The starting design is an 89-residue minibinder that lays a loop and two helices against its target, a rhodanese domain-containing protein from Dikarya.

Target sequence: MANVSDLKYITVATLREWLKKGKSASNDKFAIVDVRDSDYAGGHIKGCLHFPSGNFYNSLSELKDTLVQRNARDVVIHCAMSQSRAPKAALTFMKETAGLEHPFRVWVLKGGFTKWVMEYGEDSEVTEDYDRRFWDDDY

Starting binder sequence: DENDDELPENGLFTPRQQRRQMRRLRAKMARRLARLRALKAAGAITDEDREFYIEMLARMRQFVLAVAESQAQIEGFEAREREVLGLLQ

Predicted complex (target, then binder):
């Protein structure tokens, strides 16, 4: 039975290591789920699956099928800052996938895309579609 | 400016961090609005600028929803949002 105290967090540094190695800390395949809505512009983590939070519950069957097809055991969920949308999405995902034959380890990306982009936004090996205008305080 | 950017173990902003993020957002919005006013005064707003400001507003709205401590802060953002949209016309 999932609740807020069961949420686990992963840092951007650790996720970057997973991307560079192509596997999680458990040596498993992993996936990154970006639940941003209209605020998706300005870049995203390389290879992420975009499942906007505004329709997340209705998209769970599609997300689950995609993750099973990829044999992903670790699922990293994030939004812009991982303060509201990503924790809620992670709880919903955990509750709706409990008891399935394909178990998942669920993580929330600490600091969300905002932390990611400040550290790695200009690194095209780990960030796609980076647009400096959105992140430059002086623009 | 101690290391207030470090998030707690549970990944959530403290109230002090929320207030700091709100101050940063207000400052950034003021700069974005000043730039847009300058573009309008110069007759230099392009369709690319319009697209950017629409997307920027959507981003800032999500930020406000995540860190605002009151309805008054949300209404303050909405006033700035209306001002941006008015300048884009």
């Amino acid at each position: 039975m999932a609740n807020v105290s069961d949420l686990k967090y992963i840092t951007v540094a650790t996720l970057r290591e997973w991307l560079k190695k192509g596997k999680s800390a458990s040596n498993d395949k992993f996936a990154i789920v970006d639940v941003r809505d209209s605020d998706y512009a300005g870049g995203h983590i390389k290879g992420c699956l975009h499942f906007p939070s505004g329709n997340f519950y209705n998209s769970l069957s599609e997300l689950k099928d995609t993750l099973v097809q990829r044999n992903a055991r670790d699922v990293v969920i994030h939004c812009a800052m991982s303060q509201s949308r990503a924790p809620k999405a992670a709880l919903t995902f955990m509750k709706e996938t409990a008891g399935l034959e394909h178990p998942f380890r669920v993580w929330v990306l600490k600091g969300g895309f905002t932390k990611w982009v400040m550290e790695y936004g200009e690194d095209s090996e780990v960030t796609e579609d980076y647009d400096r205008r959105f992140w430059d305080d002086d623009y | 400016d101690e290391n207030d950017d470090e998030l707690p173990e549970n990944g959530l902003f403290t109230p002090r961090q929320q207030r700091r993020q709100m101050r940063r957002l207000r400052a950034k919005m003021a700069r974005r609005l000043a730039r847009l006013r300058a573009l309008k005064a110069a007759g230099a707003i392009t369709d690319e600028d319009r697209e950017f400001y629409i997307e920027m507003l959507a981003r800032m709205r999500q930020f406000v929803l995540a860190v605002a401590e009151s309805q008054a802060q949300i209404e303050g953002f909405e006033a700035r949002e209306r001002e941006v949209l008015g300048l884009l016309q």

The binder's loop runs past target Y9, Q83 and K110, forming hydrogen bonds through its backbone. Helix 1 presents K28, R31, R32 and R35 to the target's acidic C-terminal tail. Helix 2 stretches from target R133, F134 and W135, across target S38, D39 and A41, to target M81.

All structures and binding changes here come from a computational model that assesses predicted interfaces, and none is measured. Mutations are always in the binder, and each variant is built from and compared with the reference, the best design so far.

What is the call on E48H with A58W: keep, cut, or indifferent?

Prediction: Cut; modelled binding worsens. On helix 2, E48 only grazes target R133, whereas H48 hydrogen-bonds to target R133 and Y139. However, W58 loses most of alanine's contact with target S38, and binder L7, K28 and E55 lose contacts too. The bulky tryptophan may unsettle the helix, but neither mutation is tested alone.

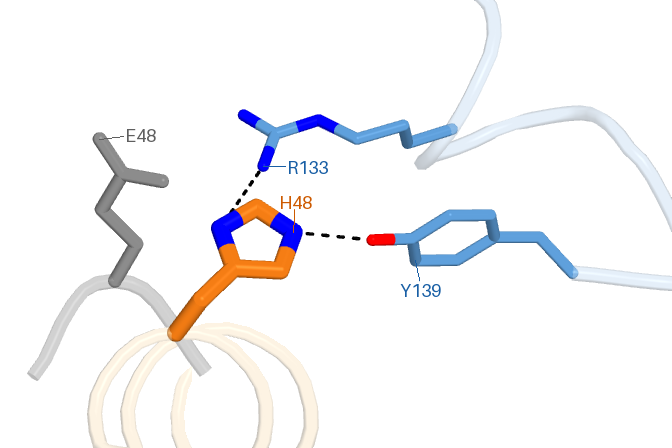
E48H beside target R133 and Y139, with the old side chain gray, the new one orange and target residues blue. Throughout, dashed lines are the polar contacts of just the one model drawn; the text follows the consensus of the predictions, so the two can differ.

What is the verdict on A58V with A66L?

Prediction: Neutral for computed binding, so the starting design remains the reference. Further along helix 2, L66 rests against target M81 and Q83, which alanine hardly reaches. Meanwhile V58 has little contact with target S38, and binder V67 leaves target M81. Gains and losses plausibly cancel.

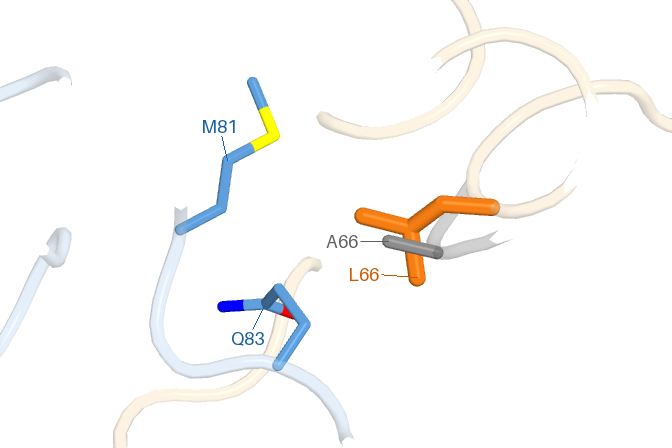
A66L with target M81 and Q83.

Is E55Q deleterious to binding of the target?

Prediction: No; it is predicted to be advantageous, and Q55 enters the reference. Glutamate and glutamine both lie against target A41 and F134 from helix 2, so the contacts do not explain the gain. One possibility is that removing a negative charge while keeping the shape suits a target surface rich in aspartates.

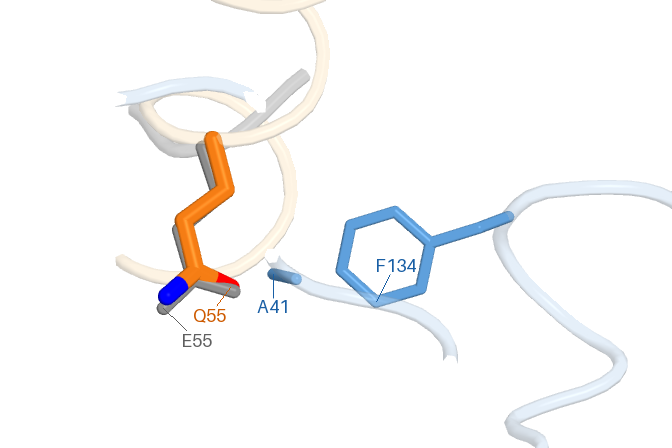
E55Q with target A41 and F134.

Is the variant carrying R31N and E48Q an improvement over the reference?

Prediction: No, its expected binding is on par, and it is set aside. In the reference, R31 on helix 1 forms a salt bridge with target D137, and E48 now forms one with target R133. The neutral amides scarcely reach those partners, which suggests that neither bridge is essential.

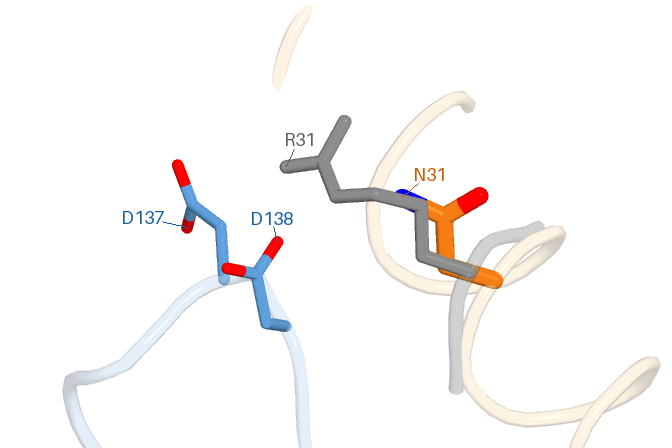
R31N with target D137 and D138.

If the reference acquires L12Y and R31H, which way does binding move?

Prediction: Probably nowhere; modelled binding stays flat and the reference stands. In the loop, Y12 keeps leucine's contact with target Q83 and also reaches target V4 and P87. H31 trades arginine's bonds to target D137 for hydrogen bonds to the backbone of target D138 and Y139. The wider footprint brings no evident net benefit.

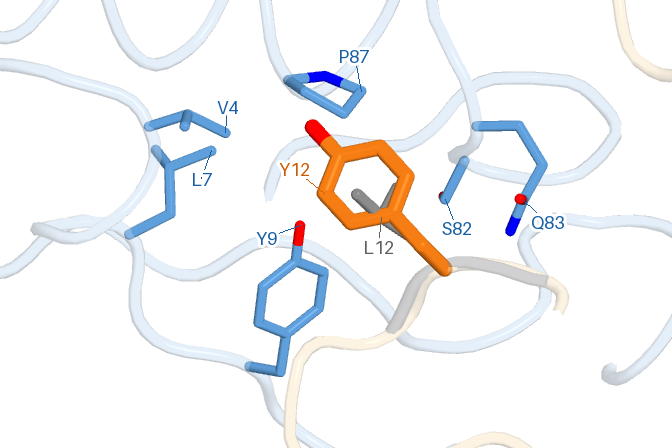
L12Y among target V4, L7, Y9, S82, Q83 and P87.

Keep, cut, or indifferent: what is the call on E48D with F63H?

Prediction: Keep; computed binding improves, and both mutations are carried forward. The shorter D48 preserves the salt bridge to target R133, and H63 on helix 2 sits against target M81 as phenylalanine does. Binder R35 gains a hydrogen bond to target Y139, while binder V67 leaves target M81. These modest changes neither clearly explain the gain nor show which mutation supplies it.

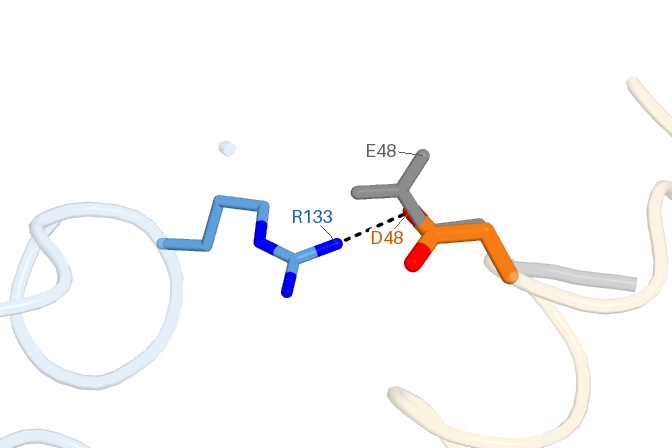
E48D with target R133.

What is the verdict on A58N?

Prediction: Neutral in the model, so A58 stays. Asparagine meets target S38 just as alanine does, and its amide finds no hydrogen-bond partner on the target. The added polarity appears to go unused.

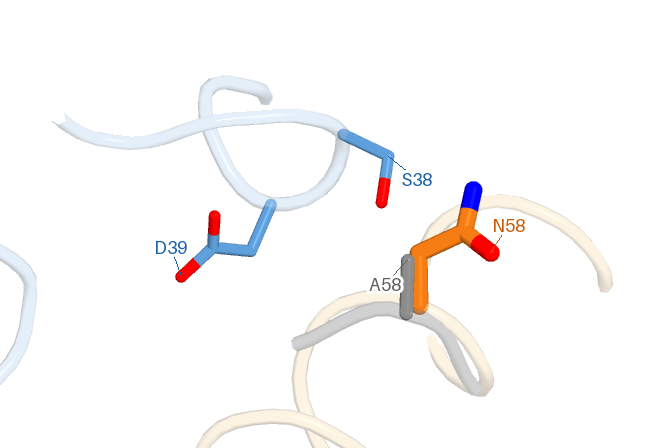
A58N with target S38 and D39.

Is Q62R deleterious to binding?

Prediction: Yes, it is predicted to be deleterious, and Q62 stays. This helix 2 glutamine lies against target D39 and R85 and hydrogen-bonds to the latter. Arginine gains a salt bridge to target D37, but gives up that hydrogen bond and brings its positive charge close to target R85. The repulsion and lost bond probably outweigh the new pairing.

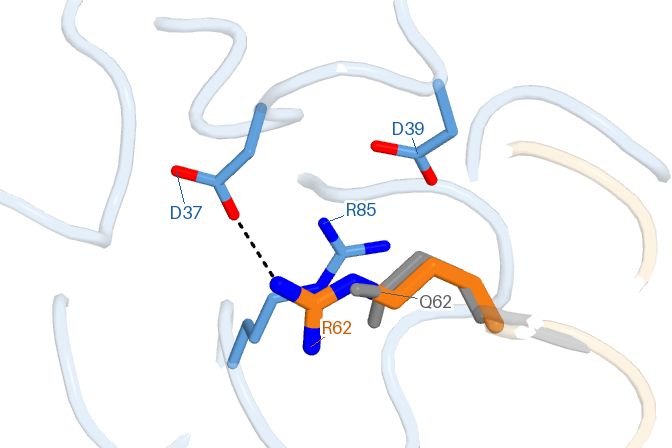
Q62R with target D37, D39 and R85.

Does the variant carrying M56L and R59I improve on the reference?

Prediction: Yes, modelled binding improves, and both helix 2 mutations join the reference. R59 touches target W135 and hydrogen-bonds to the backbone of target F134; I59 instead nestles among target D39, A41, F134 and W135. L56 also settles against target F134, which methionine only brushes, and binder H63 gains a hydrogen bond to target T114. Better hydrophobic packing around the aromatic rings is a likely cause, though the credit belongs to the pair.

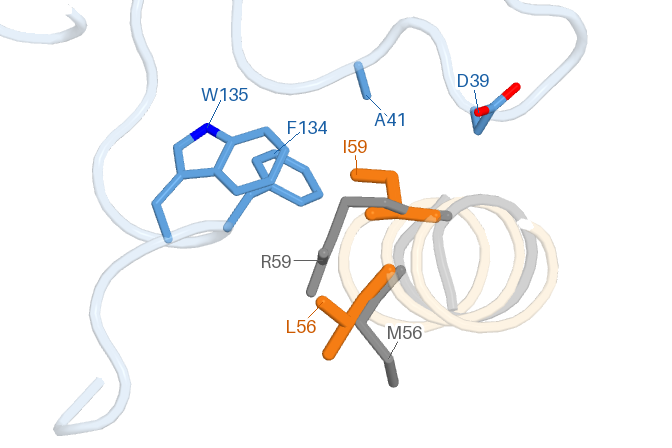
R59I and M56L with target D39, A41, F134 and W135.

Suppose the reference acquires A58V alone: in which direction does binding go?

Prediction: Most likely nowhere; computed binding is level, and alanine is retained. Valine keeps the contact with target S38 and adds target D39, while binder H63 packs less against target T114. Position 58 seems to tolerate a somewhat larger side chain without profiting from it.

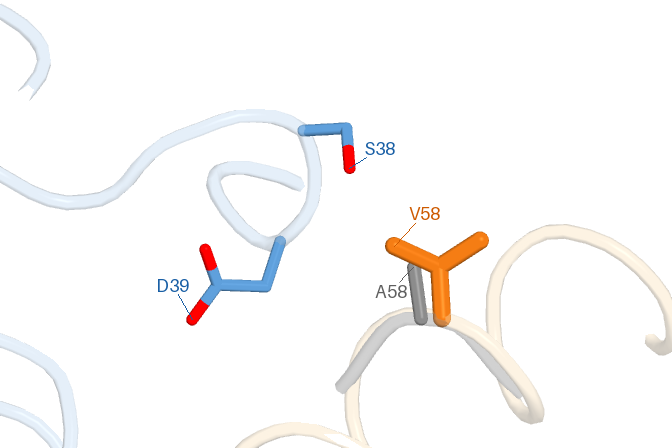
A58V with target S38 and D39.

What is the call on L56S with Q62E: keep, cut, or indifferent?

Prediction: Indifferent; expected binding is flat, and the reference is unchanged. Like leucine, S56 touches target F134. E62 replaces glutamine's hydrogen bond to target R85 with a salt bridge, but sits near the negative charges of target D37 and D39. This mirrors Q62R: on a patch of mixed charge, either sign appears to buy attraction at the price of repulsion.

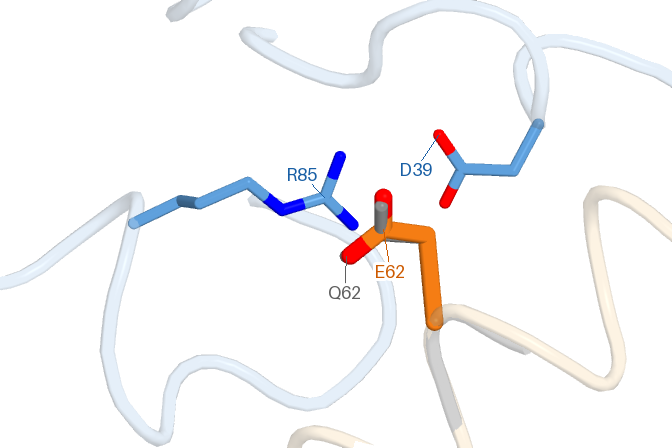
Q62E with target D39 and R85.

What is the verdict on R32Q?

Prediction: Neutral for modelled binding, so R32 remains. From helix 1, arginine hydrogen-bonds to the backbone of target R133, F134 and Y139, and glutamine keeps only the last of these. Binder K28 and R31 pick up bonds to the backbone of target F134 and D137, respectively, so neighbours may be compensating.

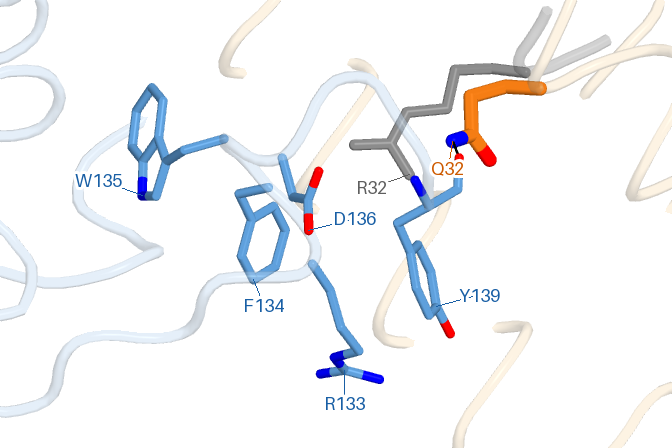
R32Q with target R133, F134, W135, D136 and Y139.

Is F52L with I59R deleterious to binding of the target?

Prediction: Yes, the pair is computed to be deleterious and is dropped. On helix 2, L52 retains phenylalanine's partners, target R133, F134 and Y139, though with a smaller surface. R59 regains its hydrogen bond to the backbone of target F134 but loses isoleucine's packing against target D39, A41 and F134. Binder R31 also loses its salt bridge to target D137. The lost packing is a plausible cause, although removing the ring at position 52 may contribute.

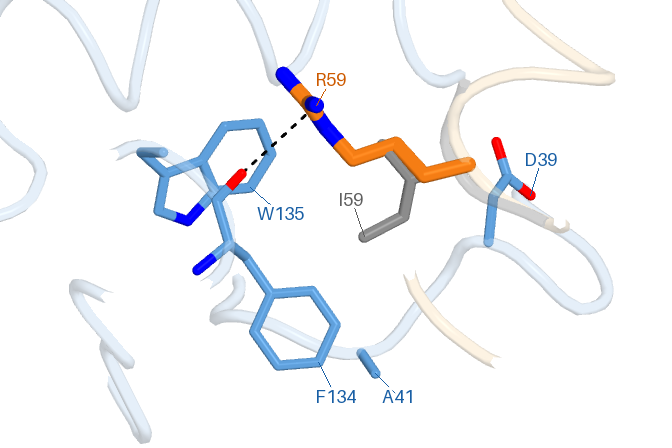
I59R with target D39, A41, F134 and W135.

Is the H63Q variant an improvement over the reference?

Prediction: No, predicted binding is on par, and histidine stays. Glutamine preserves both the contact with target M81 and the hydrogen bond to target T114, though it packs less against the threonine. An amide can apparently do much of the polar ring's job.

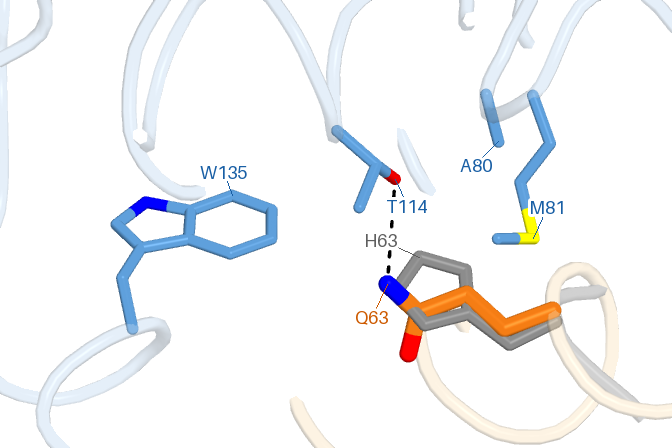
H63Q with target A80, M81, T114 and W135.

If the reference takes on R32N and I59K, which way does binding move?

Prediction: Downward, most likely, so the modelled result leaves the reference in place. N32 loses arginine's hydrogen bonds to the target backbone and only skims target Y139. K59 keeps isoleucine's packing partners and hydrogen-bonds to the backbone of target D39 and A41, but places a positive charge near target R36. Charge in this partly hydrophobic site may be costly, as may the short reach of N32; the variant cannot separate them.

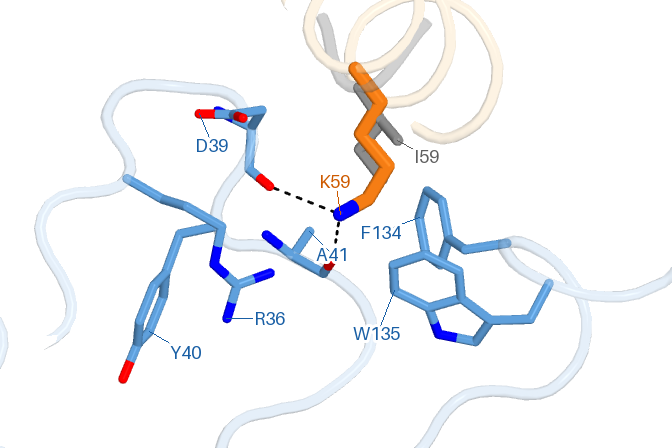
I59K with target R36, D39, Y40, A41, F134 and W135.

Keep, cut, or indifferent: what is the call on F13L with F52Y?

Prediction: Indifferent; computed binding is flat, and neither mutation is adopted. In the loop, L13 holds on to target Q83 but loses phenylalanine's contact with target M81, which binder Q21 now touches. Y52 keeps the ring against target R133, F134 and Y139 and adds a hydrogen bond to the backbone of target R133. The effects may each be small, or may offset one another.

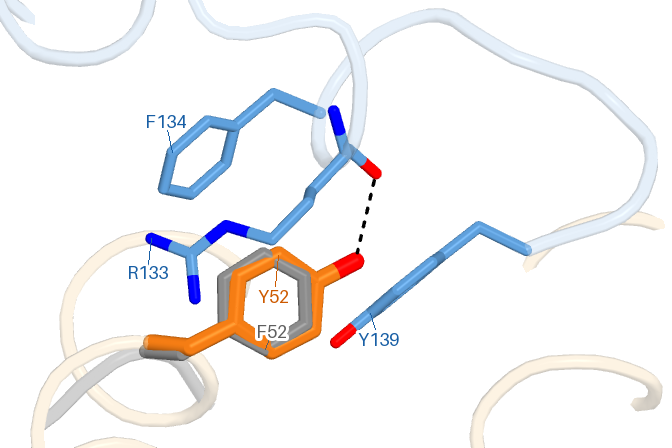
F52Y with target R133, F134 and Y139.

The best design overall carries E48D, E55Q, M56L, R59I and F63H. It is predicted to bind far better than the starting design, and its interface is modelled with confidence.

Final binder sequence: DENDDELPENGLFTPRQQRRQMRRLRAKMARRLARLRALKAAGAITDDDREFYIQLLAIMRQHVLAVAESQAQIEGFEAREREVLGLLQ

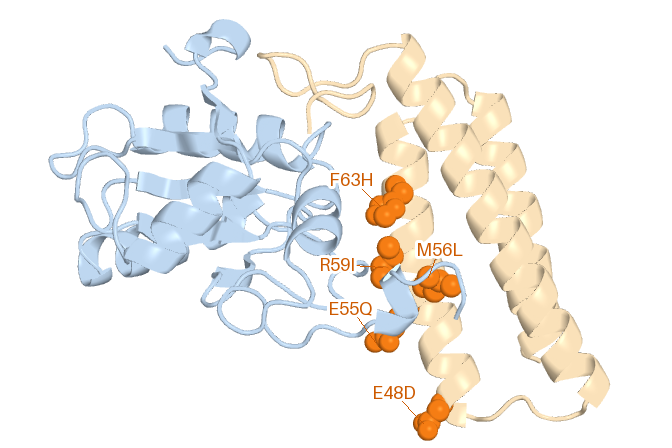
The whole final complex, with the target pale blue, the binder pale orange and the side chains that differ from the start as orange spheres.

For this target, the predictions favor a hydrophobic centre on helix 2, with binder F52, L56 and I59 gathered around target F134, and I59 also reaching target A41 and W135. Variants that put arginine or lysine in place of I59 fare worse, although each carries another mutation. Position 56 appears less demanding, and position 52 seems to accept tyrosine.

Around that centre, the predictions favor uncharged polar side chains: glutamine over glutamate at binder position 55, glutamine at 62 beside target D39 and R85, and histidine or glutamine at 63 against target M81 and T114. Alanine suffices at binder position 58. Arginine at 62 is disfavored, and tryptophan at 58 with histidine at 48 is a combination to avoid.

At the edges, the favored design keeps its loop backbone bonded to target Y9, Q83 and K110, an aspartate at binder position 48 near target R133, and the basic face of helix 1 along the acidic tail, where individual contacts seem replaceable. Across the interface, an added hydrogen bond or salt bridge does not reliably improve predicted binding, particularly when it brings like charges together.